Side-chain substitutions in a minibinder against ZapA

The target was cell division protein ZapA from Alphaproteobacteria.

Target sequence: MTDKNLPAFEGIGQVEVDFLGQRIVIGCIEGEEEKTLRLAKRFEIDAGEVTKAVSAEIEPIQAMLMAGILTYEQLEEAEAGHGNGVD

Starting binder sequence: SKLTIDFVIETVEFYKSKIEKAIKEDKNISEETLFLYEQFLENLNIRLDFLNKRKEKGIEDKEALDRIFFNAQLLDFAFELAKKKDKENQ

A model of the two together, with the target as the first chain:
């Protein structure tokens, strides 16, 4: 009973997502299952774009790593463009 | 989203801890798998640094939290899959 995939948090539910042919159980705030499914789709699309950009087949684990890096870069770019200055 | 930045930080730290424990305790880990674990840790450290900076600035960006929370769980799945495959080949 000590092997859990998430720290304790009131109101956490679960949703099963399909990601690059893998069925994955993802924790989400109860009631946000549809948002989590949309996030999974967006990450899957990003992973597909990374795979196409390198012009080679890469394993799902590697695609997951690369999509995560790309996501972080996108978040930093959005922050820089919308900082406490102008827009 | 009712996610808090503290909970997401805790989740990322929890996943880091799992990987660090596996590196320390698995004497038969392959070079390929160790390389993957080190990449997982680097990715989690980048996310943790991002979160800590936003916490310091008091920034509340629920979309960023949702994306990082999902991504951290995806990385944990990738880690567990890599660990399972490595164990099957030991």
């Amino acid at each position: 009973m000590t092997d859990k995939n998430l720290p304790a948090f009131e109101g956490i539910g679960q949703v099963e997502v399909d990601f690059l042919g893998q069925r994955i159980v993802i924790g989400c705030i109860e009631g946000e299952e549809e948002k989590t499914l949309r996030l999974a789709k967006r990450f899957e699309i990003d992973a597909g774009e990374v795979t196409k950009a390198v012009s080679a087949e890469i394993e799902p684990i590697q695609a997951m790593l690369m999509a995560g890096i790309l996501t972080y870069e996108q978040l930093e770019e959005a922050e820089a463009g919308h900082g406490n200055g102008v827009d | 989203s009712k996610l808090t930045i503290d909970f997401v930080i805790e989740t990322v730290e929890f996943y880091k801890s799992k990987i660090e424990k596996a590196i320390k305790e698995d004497k038969n880990i392959s070079e390929e798998t160790l390389f993957l674990y080190e990449q997982f840790l680097e990715n989690l450290n980048i996310r943790l640094d991002f979160l800590n900076k936003r916490k310091e600035k008091g920034i509340e960006d629920k979309e960023a939290l949702d994306r990082i929370f999902f991504n951290a769980q995806l990385l944990d799945f990738a880690f567990e899959l890599a660990k399972k495959k490595d164990k099957e080949n030991q």

Every structure here was predicted and every binding outcome inferred from those predictions, with nothing measured.

Step 1. The substitution F7E was made, and predicted affinity for the target worsened greatly. In the starting design, Phe7 on the binder's first helix had rested against target Pro7, Phe9 and Ile12. With glutamate there, no reliable binding pose emerged, probably because this nonpolar patch offered a carboxylate nothing in exchange for its lost water. The starting design remained the incumbent, the best design so far.

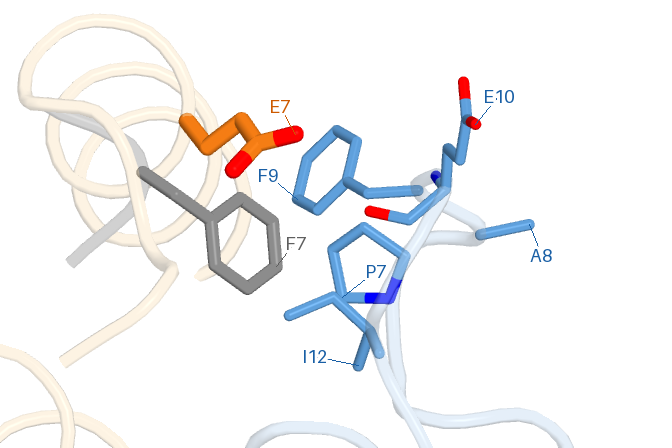
F7E is shown with the old side chain in gray, the new one in orange, and target residues including Pro7, Phe9 and Ile12 in blue. In every panel, a dashed line is a polar contact in that particular model; only those that persist from model to model count as bonds in the text.

Step 2. Q73F and F77M together made what was predicted to be a far poorer binder than the incumbent. On the binder's third helix, Gln73 had touched target Leu6, Ile26 and Gly27 and hydrogen-bonded to the Gly27 backbone, while Phe77 had covered target Gln22, Ile24 and Met64. The variant could not be placed with confidence. Phenylalanine cannot supply that bond to the target's strand, although losing the ring at position 77 may also have mattered.

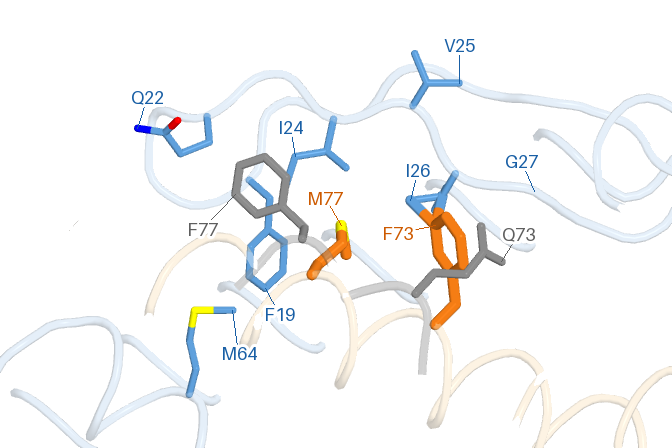
Q73F and F77M are shown with target Gln22, Ile24, Ile26, Gly27 and Met64.

Step 3. L74Y with A78W was a large loss for predicted binding. Both positions lay on the binder's third helix, where Leu74 had met target Phe19 and Met64, and Ala78 had met target Ile61 and Met64. No dependable complex was modelled. Two bulky rings may have overfilled the space around Met64, but their effects could not be separated.

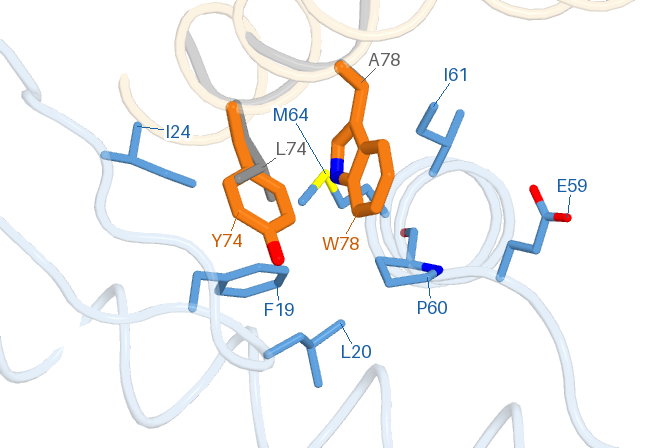
The variant with L74Y and A78W is laid onto the earlier pose, beside target Phe19, Ile61 and Met64.

Step 4. Variant D66P, assessed against the target, showed a large loss in computed affinity. Binder Asp66 had formed a salt bridge with target Lys35, despite lying near the like charge of target Glu32. Proline left the binding pose uncertain. It removed the charge and, lacking a backbone amide hydrogen, may also have disturbed the third helix.

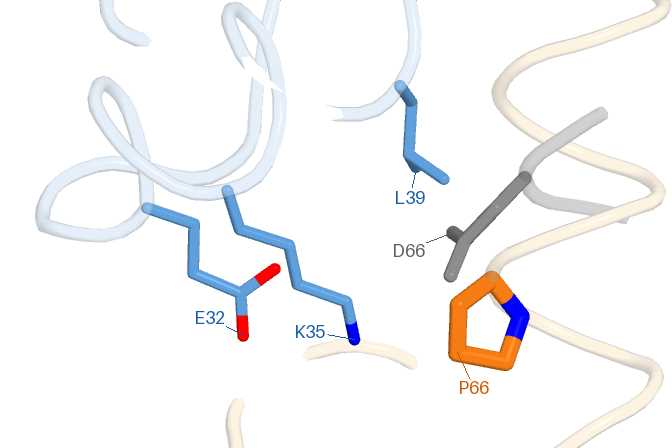
D66P is shown with target Glu32, Lys35 and Leu39.

Step 5. The binder with F7Y and Y15F was predicted to be stronger than the incumbent, and both substitutions were carried forward. Binder Tyr7 kept the contacts with target Pro7 and Phe9 and added a hydrogen bond to the Pro7 backbone, while the contact with target Ile12 passed to binder Phe69. Further along the first helix, Phe15 gave up the tyrosine's bond to the backbone of target Asn5 and only grazed Asn5 and Leu6. The new hydrogen bond plausibly outweighed the old, though neither substitution was tested alone.

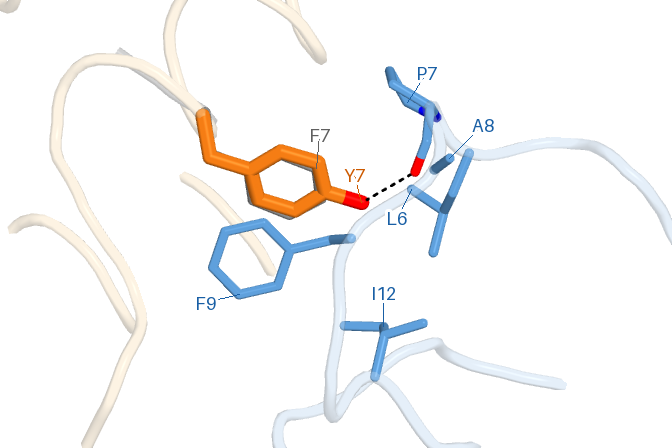
F7Y is shown with target Pro7, Phe9 and Ile12.

Step 6. With F50I and A82I in place, the target was expected to be engaged far less well than by the incumbent. Phe50, on the binder's second helix, had leaned on target Leu75, and Ala82, on its third, had scarcely reached target Ile61. The variant had no trustworthy pose. Such sparse contacts did not explain so large a loss, although beta-branched side chains generally suit helices less well.

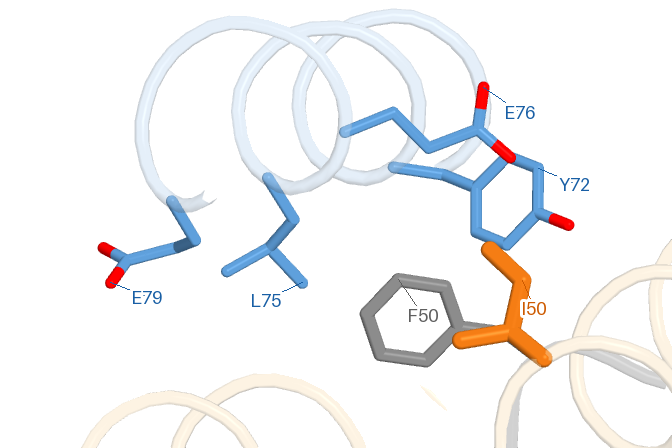
F50I is shown with target Tyr72, Leu75 and Glu79.

Step 7. Y7L and F40V were introduced, and predicted affinity fell. Binder Leu7 still touched target Phe9 but lost both the packing and the hydrogen bond at Pro7. On the binder's second helix, Phe40 had spanned target Ile61 and Leu65, whereas valine made no lasting contact. Both smaller side chains probably left nonpolar target surface uncovered.

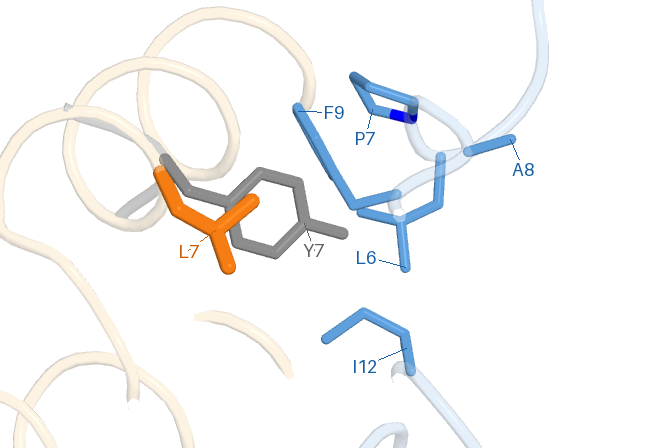
Y7L is shown with target Leu6, Pro7 and Phe9.

Step 8. N71H gave a binder predicted to be better than the incumbent, and it was retained. Asn71, on the binder's third helix, had simply lain against target Phe43. Histidine kept that contact, reached target Gly68 and hydrogen-bonded to the backbone at Met64 and Gly68, while binder Arg67 also came against Phe43. This substitution stood alone, so the gain belonged to it. A compact polar ring apparently suited a site where an aromatic side chain adjoined accessible backbone.

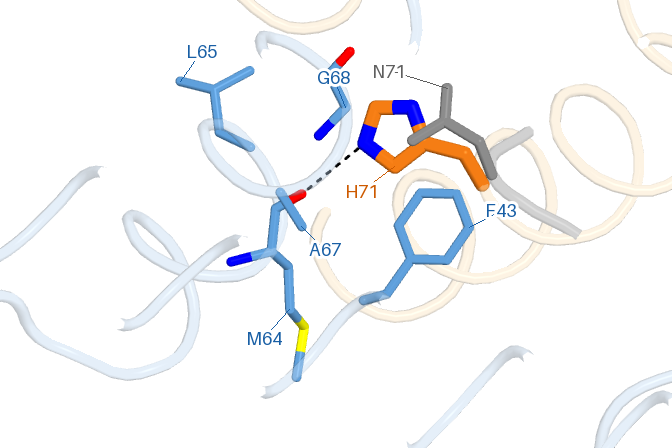
N71H is shown with target Phe43, Met64 and Gly68.

Step 9. E10V with A78N was a heavy loss for modelled binding. Glu10 of the binder's first helix had touched target Pro7, and binder Ala78 had sat against target Met64. No convincing pose was found afterwards. An amide may have been ill suited to the nonpolar surface at Met64, and valine may have weakened the first helix.

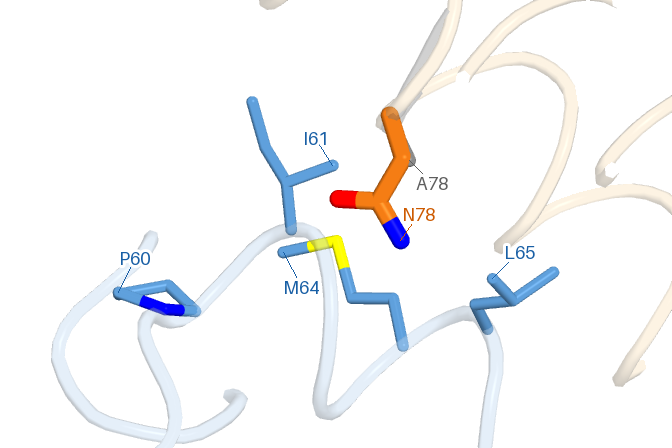
A78N is shown on the earlier design's pose, with target Ile61, Met64 and Leu65.

Step 10. The variant carrying Y7F and F40M showed a loss in computed affinity. Binder Phe7 contacted target Pro7, Phe9 and Ile12 again but had no hydroxyl for the backbone hydrogen bond. Binder Met40 held target Leu65 and let go of Ile61, which binder Ala78 picked up. The result was consistent with a preference for tyrosine at 7, phenylalanine at 40, or both.

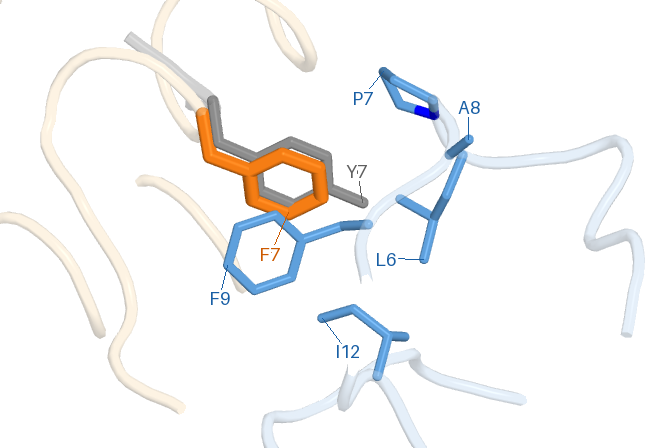
Y7F is shown with target Pro7, Phe9 and Ile12.

Step 11. The binder with R54K was comparable to the incumbent in predicted strength, and it was not adopted. Arg54, on the binder's second helix, had only brushed target Leu75 and Glu79, whereas lysine formed a salt bridge with Glu79. Ion pairs open to water often repay little more than the cost of forming them, which may explain the even result.

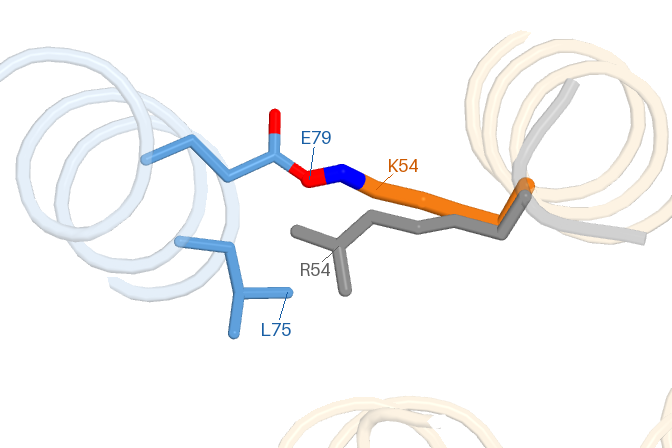
R54K is shown with target Leu75 and Glu79.

Step 12. With Y7T and H71T in place, modelled engagement of the target was far worse than with the incumbent. The binder's Thr7 kept only target Phe9, and its Thr71 kept only target Phe43. The hydrogen bonds to target backbone vanished at both sites, and binder Glu10 and Thr11 came away from target Pro7. Threonine carries a hydroxyl, but it was probably too short to reach the partners of either ring.

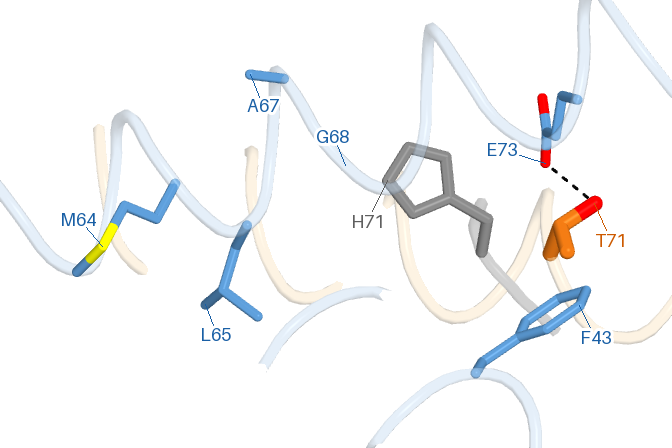
H71T is shown with target Phe43, Met64 and Gly68.

Step 13. D66L and A82V were made together, and expected affinity dropped sharply. Binder Leu66 lay against target Lys35 and Leu39, escaping the repulsion from Glu32 but forfeiting the salt bridge to Lys35. Binder Val82, like the alanine before it, hardly met target Ile61. The lost ion pair was a plausible cause, though a beta-branched residue at 82 had also accompanied the loss in step 6.

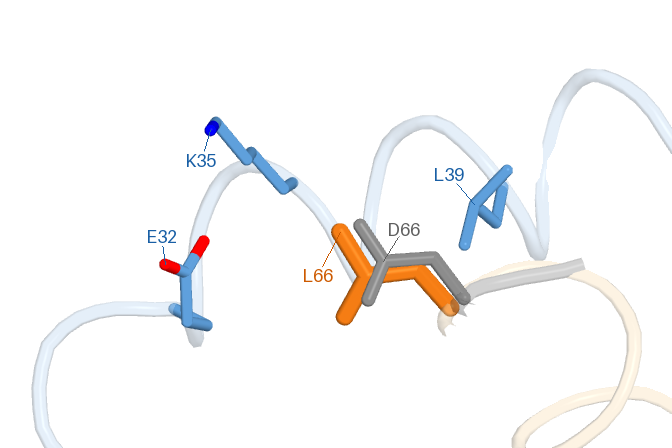
D66L is shown with target Glu32, Lys35 and Leu39.

Step 14. L74D yielded a binder predicted to be much poorer than the incumbent. Binder Leu74 had nestled against target Phe19 and Met64, and with aspartate no credible pose remained. As a lone substitution, it showed how sensitive this position was, most likely because a short, charged side chain is costly to bury in a hydrophobic pocket.

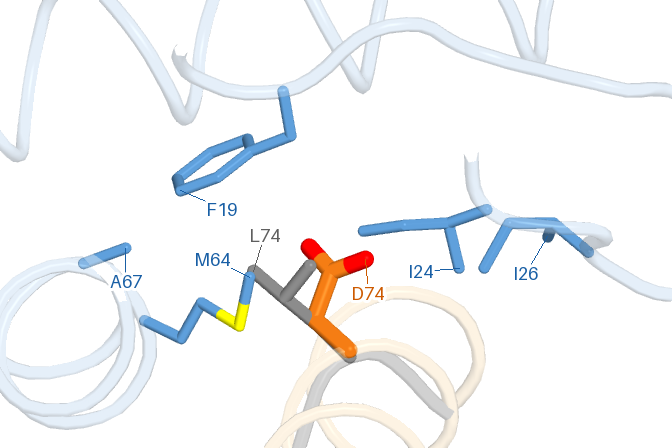
L74D is shown on the earlier design's pose, with target Phe19, Ile24, Ile26 and Met64.

Step 15. N43Q with R67L was a gain for predicted binding, and the pair joined the incumbent. Binder Arg67 had hydrogen-bonded to target Gln74 but had also held its positive charge near target Arg42. Leucine shed both interactions while preserving contact with target Phe43 and Thr71. On the binder's second helix, Gln43 touched target Leu65 more lightly than asparagine had. Elsewhere, binder Ser1 bonded to the backbone of target Glu10, and binder Lys62 paired with target Glu32, albeit near Lys35. Relief of the repulsion from Arg42 seemed a reasonable explanation, but no variant isolated it.

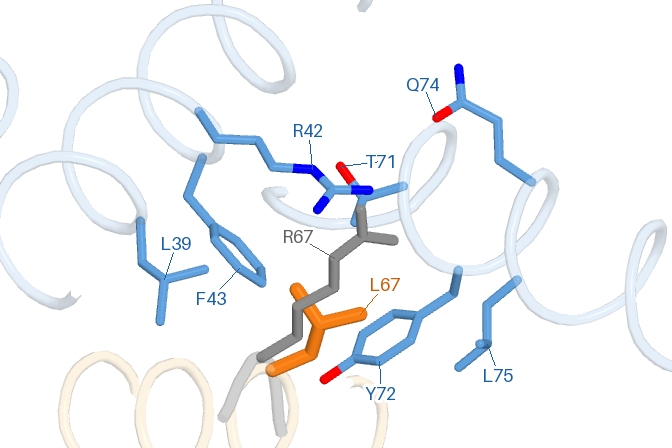
R67L is shown with target Arg42, Phe43, Thr71 and Gln74.

Step 16. With F14Y and Q43S in place, the target was predicted to be engaged about as well as by the incumbent, which stayed unchanged. On the binder's first helix, Tyr14 kept target Pro7 and traded contact with Asn5 for a hydrogen bond to the Lys4 backbone. Binder Ser43, like glutamine, only skimmed target Leu65. A bond so near the target's possibly mobile terminus may have been worth little.

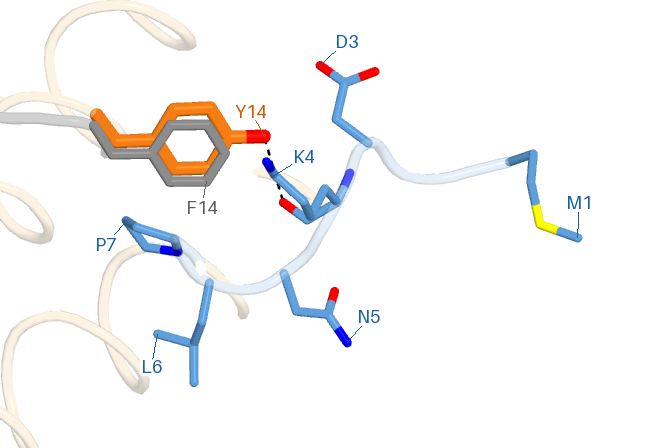
F14Y is shown with target Lys4, Asn5 and Pro7.

Step 17. F50M and L74F were introduced, and computed affinity worsened. Binder Met50 settled against target Tyr72 and Leu75, where phenylalanine had by then made only glancing contact. Binder Phe74 kept target Phe19 and Met64 and added Val17, Ile24, Ile26 and Phe43. However, binder Glu63 lost its salt bridge to target Arg42, and binder Leu67 left target Phe43. The larger ring may have won its contacts by displacing the third helix.

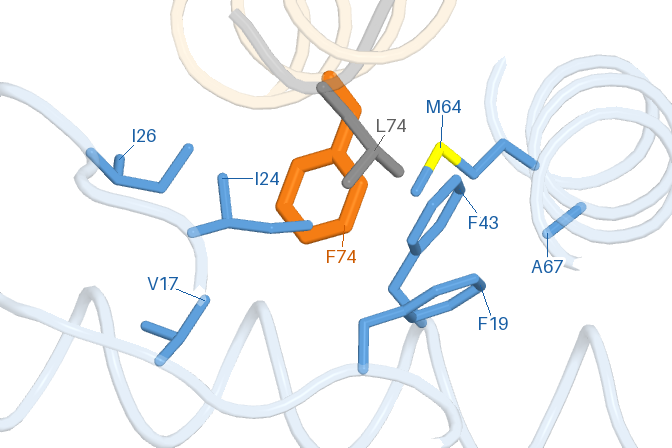
L74F is shown with target Val17, Phe19, Ile24, Ile26, Phe43 and Met64.

Step 18. The variant carrying R47L and D66L showed a steep loss in predicted affinity. Arg47, on the binder's second helix, had lain along target Tyr72, whereas leucine only grazed target Leu75. Binder Leu66 again touched target Lys35 and Leu39 without a salt bridge, and binder Glu63 lost its pairing with target Arg42. Every replacement of Asp66 had accompanied a large loss, which suggested that its charge mattered, although D66L was never tested alone.

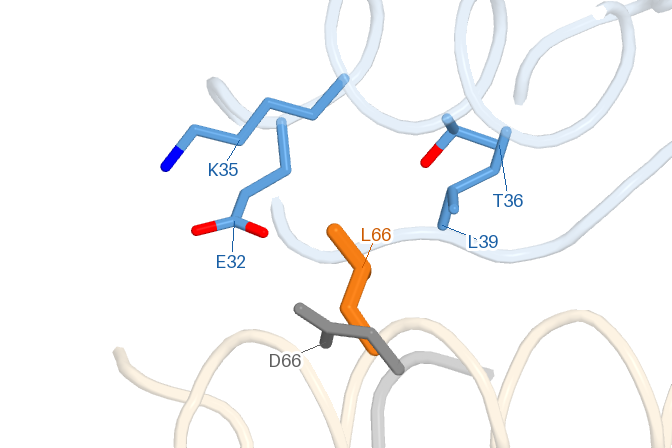
D66L is shown with target Glu32, Lys35, Thr36 and Leu39.

Step 19. The binder with H71W and L74W was predicted to be far weaker than the incumbent. Binder His71 had by then been hydrogen-bonded to target Tyr72 and to the backbone of Met64 and Ala67. Tryptophan lost these bonds and kept only the contact with target Phe43. Binder Trp74 reached the same target residues as Phe74 had, and again binder Glu63 parted from target Arg42 and binder Leu67 from target Phe43. Crowding and lost hydrogen bonds may both have contributed.

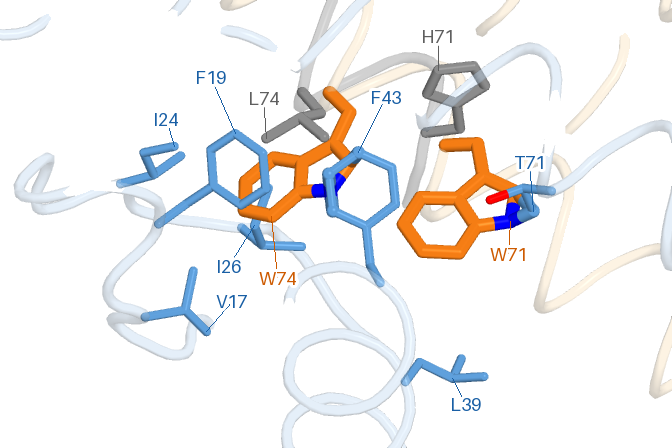
H71W and L74W are shown with target Phe19, Ile24, Ile26 and Phe43.

The best design overall came from step 15 and carried F7Y, Y15F, N43Q, R67L and N71H. It was predicted to bind far better than the starting design, and its interface was modelled with confidence.

Final binder sequence: SKLTIDYVIETVEFFKSKIEKAIKEDKNISEETLFLYEQFLEQLNIRLDFLNKRKEKGIEDKEALDLIFFHAQLLDFAFELAKKKDKENQ

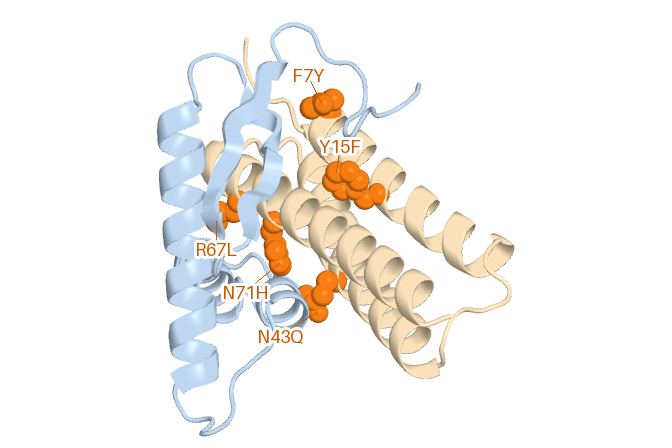
The final complex is shown with the target in pale blue, the binder in pale orange, and side chains that differ from the start as orange spheres.

The predictions favored a binder whose third helix laid nonpolar side chains against the target's strands and helices, through Phe69, Phe70, Leu74, Phe77 and a small Ala78. Fit appeared to matter more than bulk, since designs with leucine at 74 outranked those with aromatic rings there. Binder Phe40 extended this surface over target Ile61 and Leu65.

They also favored side chains that packed while hydrogen-bonding to target backbone: binder Tyr7 at target Pro7, binder Gln73 at target Gly27 and, on the clearest evidence, binder His71 between target Phe43 and Met64. The preferred charge pattern placed aspartate at binder position 66 opposite target Lys35, with glutamate at 63 and neutral leucine at 67 near target Arg42. Binder positions 14, 43 and 54 tolerated the substitutions tried.

The predictions disfavored acidic residues at binder positions 7 and 74 and proline at 66. With less certainty, because the substitutions came in pairs, they also argued against large rings at 74 and 78, smaller side chains at 7 and 40, beta-branching at 82, and replacements at 71 or 73 that gave up the hydrogen bonds to target backbone.